Student: The target is the Clp protease ClpS from the Bacteroidota/Chlorobiota group: MQQTEEITSPVDIDTTTSGFTLILFNDAHHEFDEVINQVMLATGYGYDKAESITLEAHNKGRAAVIAGELDKCLSVQSVLEEIALRTSIEVNA

The starting nanobody, numbered sequentially along its chain, is: QVQLQESGGGLVQPGGSLRLSCSASGSDFNFNVMGWYRQALGKQRELVANIFKSRRTNYIDSVKGRFTISRDNAKNMVYLQMNSLKPEDTAVYFCNAIHRGKFNPGNDLEYWGQGTQVTVSS

Tutor: All structures and binding effects here are computed, and none is measured.

Student: How would R100L+F103H change the binder's engagement with the target?

Tutor: It is predicted to weaken engagement sharply. In the starting design, our reference, CDR3 residue R100 lies against target F32, L55 and H58, while F103 fills a pocket that includes target L24, F25, V35, A57 and L85. The candidate has no reliable pose. Polar histidine may suit that greasy pocket poorly, but the two mutations cannot be separated.

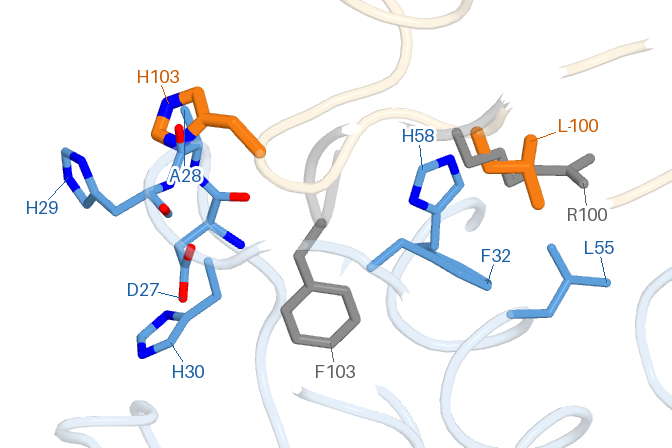
R100L+F103H overlaid on the reference pose near target H30, F32, L55 and H58, with old side chains gray, new ones orange and target residues blue. In every panel, a dashed line is a polar contact in that particular model; the text follows the consensus of the predictions, so the two can differ.

Student: Is F103Y a stronger binder than the reference, or a weaker one?

Tutor: A much weaker one in the prediction, with no dependable pose. Tyrosine adds only a hydroxyl, which suggests the pocket lacks room or a hydrogen-bond partner for it.

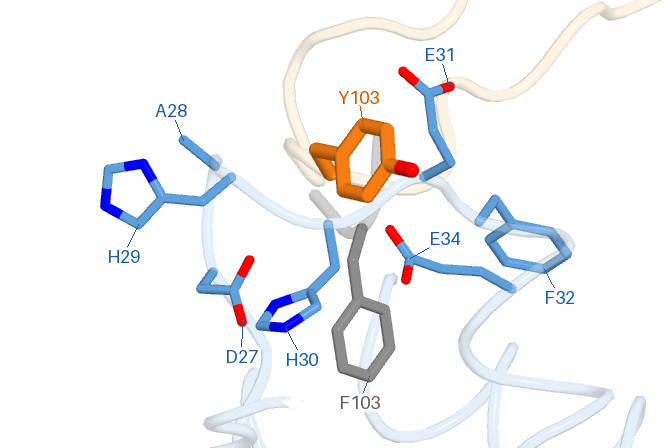
F103Y overlaid on the reference pose near target D27, H30 and F32.

Student: Does P105L improve recognition of the target?

Tutor: No, predicted recognition worsens. Leucine keeps proline's contact with target H58 and adds a backbone hydrogen bond to it, while new contacts form with the target's N-terminal stretch. Those gains do not explain the decline; perhaps proline helps shape CDR3.

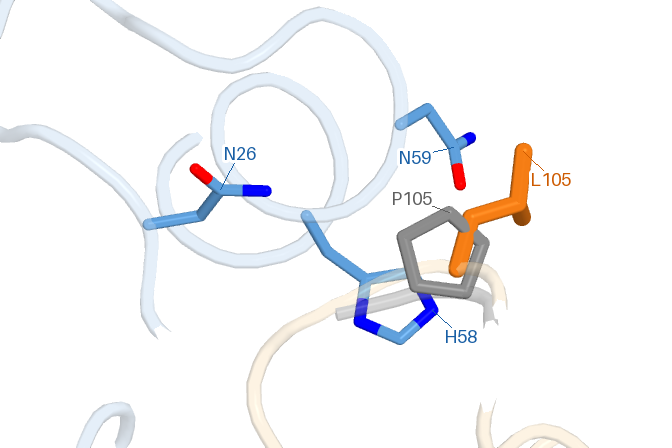
P105L beside target N26, H58 and N59.

Student: With F103L as the only difference, would binding stay the same?

Tutor: No, it is expected to fall steeply, and no convincing pose emerges. Leucine is hydrophobic but smaller than phenylalanine, so it probably underfills the pocket.

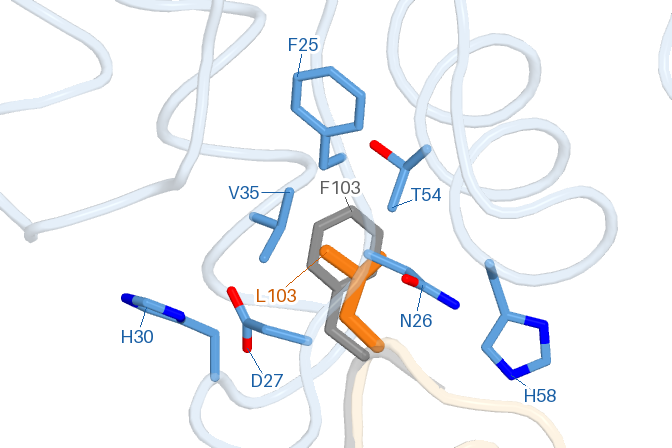
F103L among target F25, H30, V35 and T54.

Student: What would N32Y do to engagement?

Tutor: It weakens modelled engagement. The binder's N32, in CDR1, hydrogen-bonds to target D33, whereas tyrosine finds no lasting partner. New contacts with target T4 and E6 apparently do not compensate.

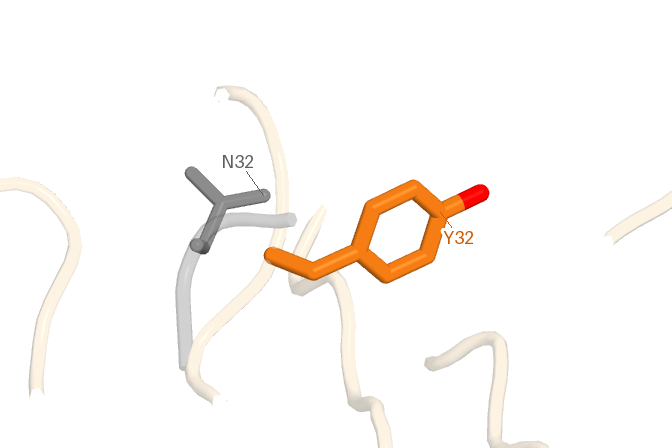
N32Y with the old binder overlaid on the new pose and no target residue close enough to draw.

Student: Is F103N stronger or weaker than the reference?

Tutor: Weaker, by prediction. The binder shifts to a different pose, where the small, polar asparagine holds no steady contact. Phenylalanine's pocket packing is gone, as are its backbone hydrogen bonds to target D27 and H30.

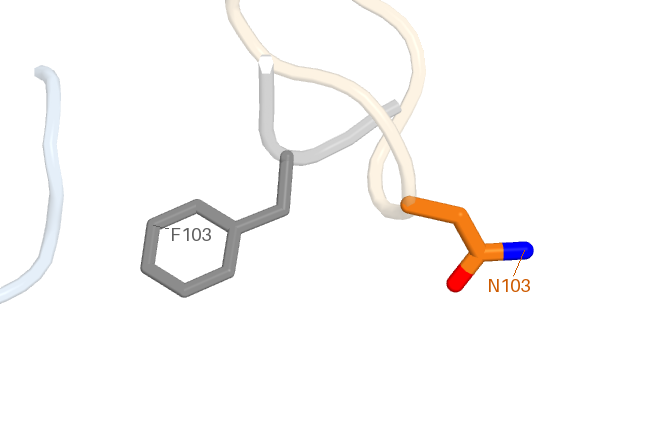
F103N with the old binder overlaid on the new pose and no target residue within drawing range.

Student: Does Y59T improve recognition?

Tutor: No, computed recognition is essentially unaffected. Neither side chain at this CDR2 position makes sustained contact with the target, so the reference keeps tyrosine.

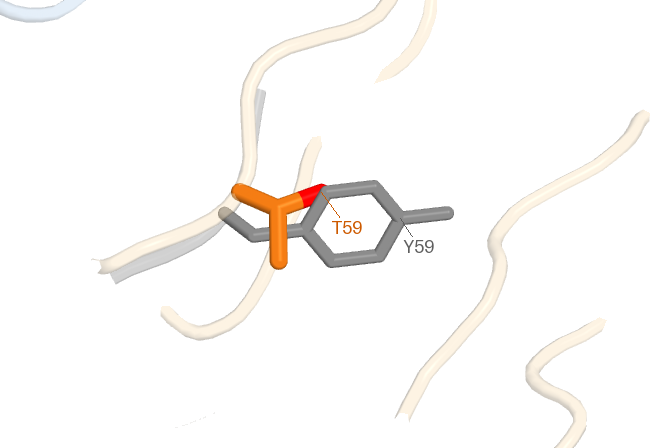
Y59T, with no target residue near enough to show.

Student: Would binding stay the same with only F52Y?

Tutor: Yes, it is predicted to stay about the same. In CDR2, phenylalanine rests on target E51 and L55. Tyrosine keeps both contacts and adds hydrogen bonds to target E6 and the backbone of I7, possibly worth little if that terminal stretch is flexible. The mutation is not kept.

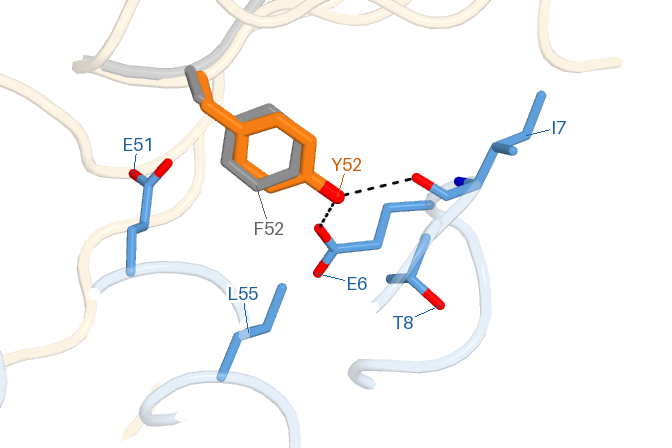
F52Y near target E6, I7, E51 and L55.

Student: How would N104G change engagement?

Tutor: It is expected to weaken it. Glycine retains the backbone hydrogen bond to target H58 but gives up asparagine's packing on target D27 and A28. The neighbouring P105 also loses touch with target H58, suggesting a looser CDR3.

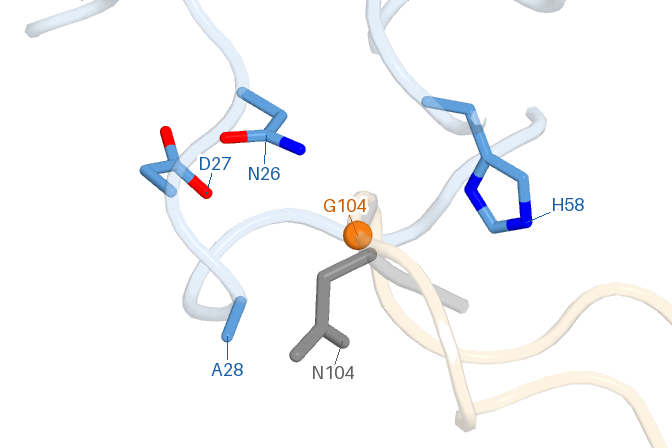
N104G beside target D27, A28 and H58.

Student: Which better describes R100M, stronger or weaker?

Tutor: A stronger predicted binder, and it becomes the reference. Methionine touches the same target F32, L55 and H58 as arginine, and an uncharged chain plausibly suits this largely nonpolar patch better. Elsewhere, binder N32, K53 and S54 gain contacts with target F32, E51 and D48, respectively.

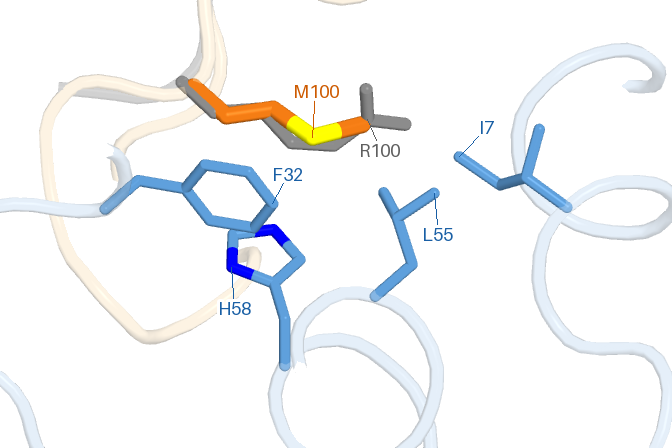
R100M against target F32, L55 and H58.

Student: Does F103A improve recognition?

Tutor: No, predicted recognition is far worse, with no trustworthy pose. A methyl group in place of the ring would leave the pocket mostly empty.

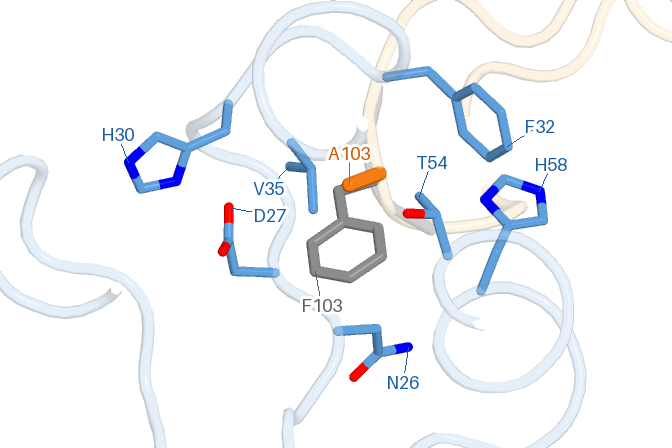
F103A near target H30, V35, T54 and H58.

Student: If N32P+G101D were the only difference, would binding hold steady?

Tutor: No, computed binding drops greatly, and the pose becomes uncertain. In the reference, binder N32 contacts target F32 and D33, and G101 bonds backbone to backbone with target F32. Proline cannot donate a hydrogen bond, and aspartate brings negative charge near target E31 and D33. Either could be responsible.

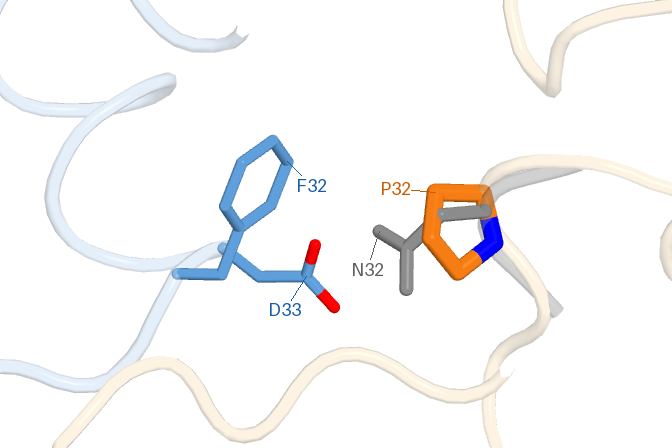
N32P overlaid on the reference pose beside target F32 and D33.

Student: How would F103L+D108L affect engagement?

Tutor: It severely weakens predicted engagement, leaving no credible pose. The pair removes both the pocket-filling ring and the aspartate that hydrogen-bonds to target H58. F103L was already damaging alone, so this says little about D108L.

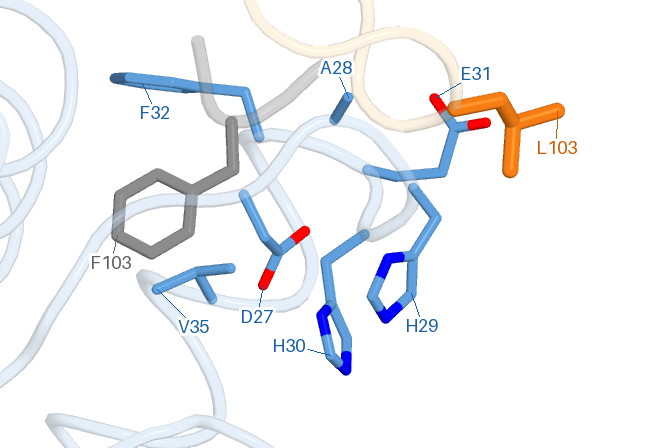
F103L overlaid on the reference pose near target D27, H30 and V35.

Student: Is F103M+N104S the stronger binder or the weaker?

Tutor: The weaker, as modelled. Methionine enters the pocket and keeps both backbone bonds, but misses target F25, A57 and L85, among others. Serine trades the backbone bond to target H58 for one to D27. The reduced packing may matter, though neither mutation is isolated.

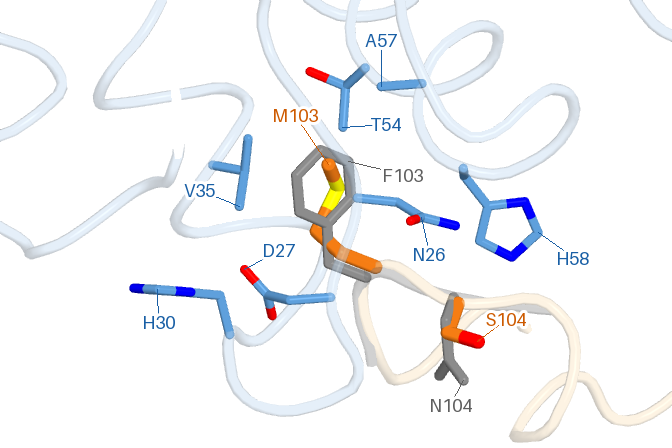
F103M+N104S among target D27, V35, T54 and H58.

Student: Does R56K+F103L improve recognition?

Tutor: No, it is predicted to worsen. In CDR2, R56 forms salt bridges with target D48 and E51 and a hydrogen bond to S52, while lysine only grazes the target. Leucine sits in the pocket but no longer reaches target L24, F25 or L85. Both losses could contribute, and the contacts do not explain why the decline is milder than in the other F103L candidates.

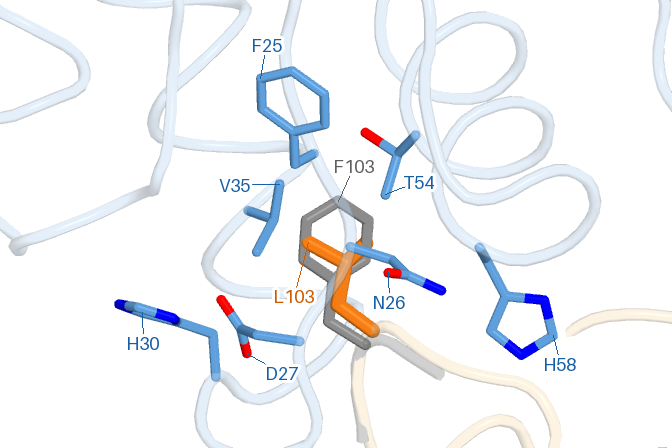
F103L within the pocket beside target F25, D27, V35 and H58.

Student: With F52Y+G101P, would binding remain the same?

Tutor: No, it is predicted to increase, and both mutations join M100 in the reference. Proline preserves glycine's backbone bond to target F32. Tyrosine packs only on target L55, and binder N32 loses its steady contacts, so the contacts do not account for the gain. Proline may stiffen CDR3 in a useful shape. F52Y was neutral earlier, but G101P is never seen alone, so the credit stays with the pair.

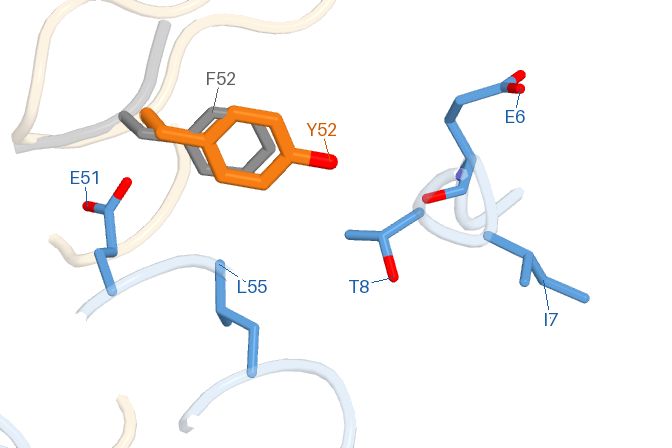
F52Y with target I7, E51 and L55 nearby.

Student: How would N32H+N104Q change engagement?

Tutor: It leaves expected engagement roughly unchanged, so the reference stands. Histidine packs on target F32 and hydrogen-bonds to D33, which asparagine now only brushes. Glutamine reproduces the contacts of N104 with target D27, A28 and H58. Restoring the CDR1 contacts brings no evident net benefit.

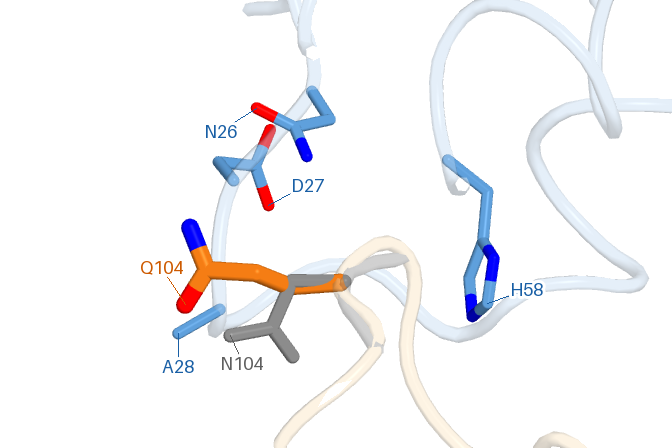
N104Q beside target D27, A28 and H58.

Student: Is D108Y stronger or weaker than the reference?

Tutor: Far weaker in the prediction. Aspartate hydrogen-bonds to target H58, and tyrosine makes no persistent contact. The size of the loss suggests that the small carboxylate may also help position CDR3.

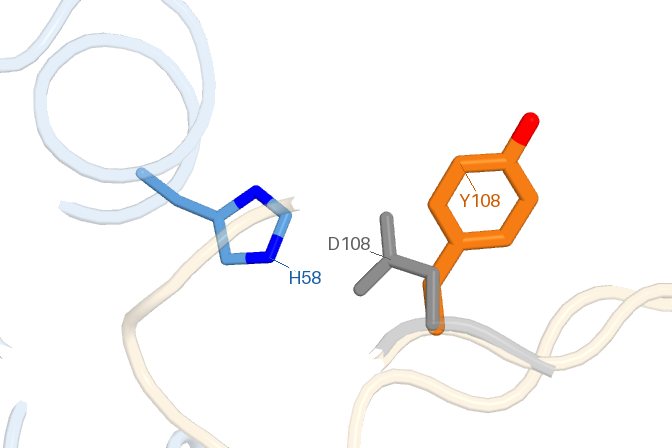
D108Y near target H58.

Student: Does F103K improve recognition?

Tutor: No, predicted recognition deteriorates greatly. The binder adopts another pose, with lysine making no stable contact. Burying a charge in the hydrophobic pocket is probably too costly.

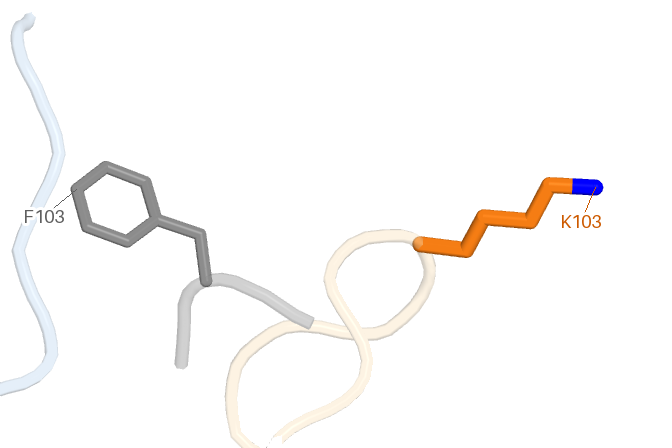
F103K with the old binder overlaid on the new pose and no target residue close enough to draw.

Student: Which design is best overall?

Tutor: The one carrying F52Y+R100M+G101P. It is predicted to bind far better than the start, with a confidently modelled interface: QVQLQESGGGLVQPGGSLRLSCSASGSDFNFNVMGWYRQALGKQRELVANIYKSRRTNYIDSVKGRFTISRDNAKNMVYLQMNSLKPEDTAVYFCNAIHMPKFNPGNDLEYWGQGTQVTVSS

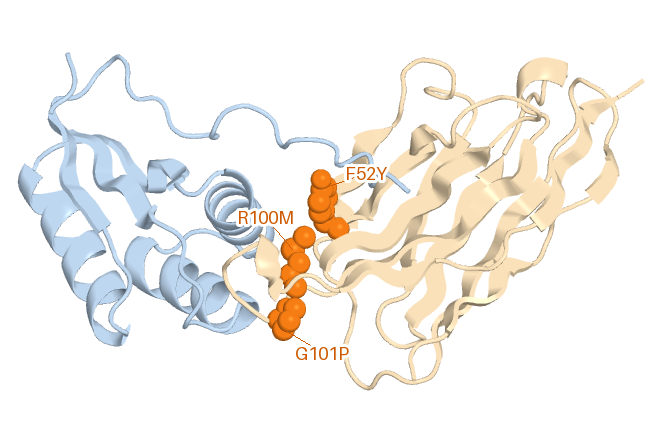
The final complex, with the target pale blue, the binder pale orange and the mutated side chains as orange spheres.

Student: What does this target want from a binder?

Tutor: The predictions favor phenylalanine at binder position 103 above all, filling the pocket with its backbone bonded to target D27 and H30. Every candidate replacing it fares worse, whether the substitute is aromatic, aliphatic, polar or charged.

Around that anchor they favor uncharged M100 on target F32, L55 and H58, and P101, in combination with Y52, keeping the backbone bond to target F32. They also favor an amide side chain at 104 against target D27 and A28, with P105 and D108 meeting target H58. In CDR2, the preferred design sets an aromatic ring on target L55, while K53, S54 and R56 supply salt bridges and hydrogen bonds to target D33 and E51.

Beyond preserving F103, the predictions argue against tyrosine at 32 or 108, glycine at 104 and leucine at 105. Extra contacts with the target's N-terminal stretch are no dependable sign of improvement.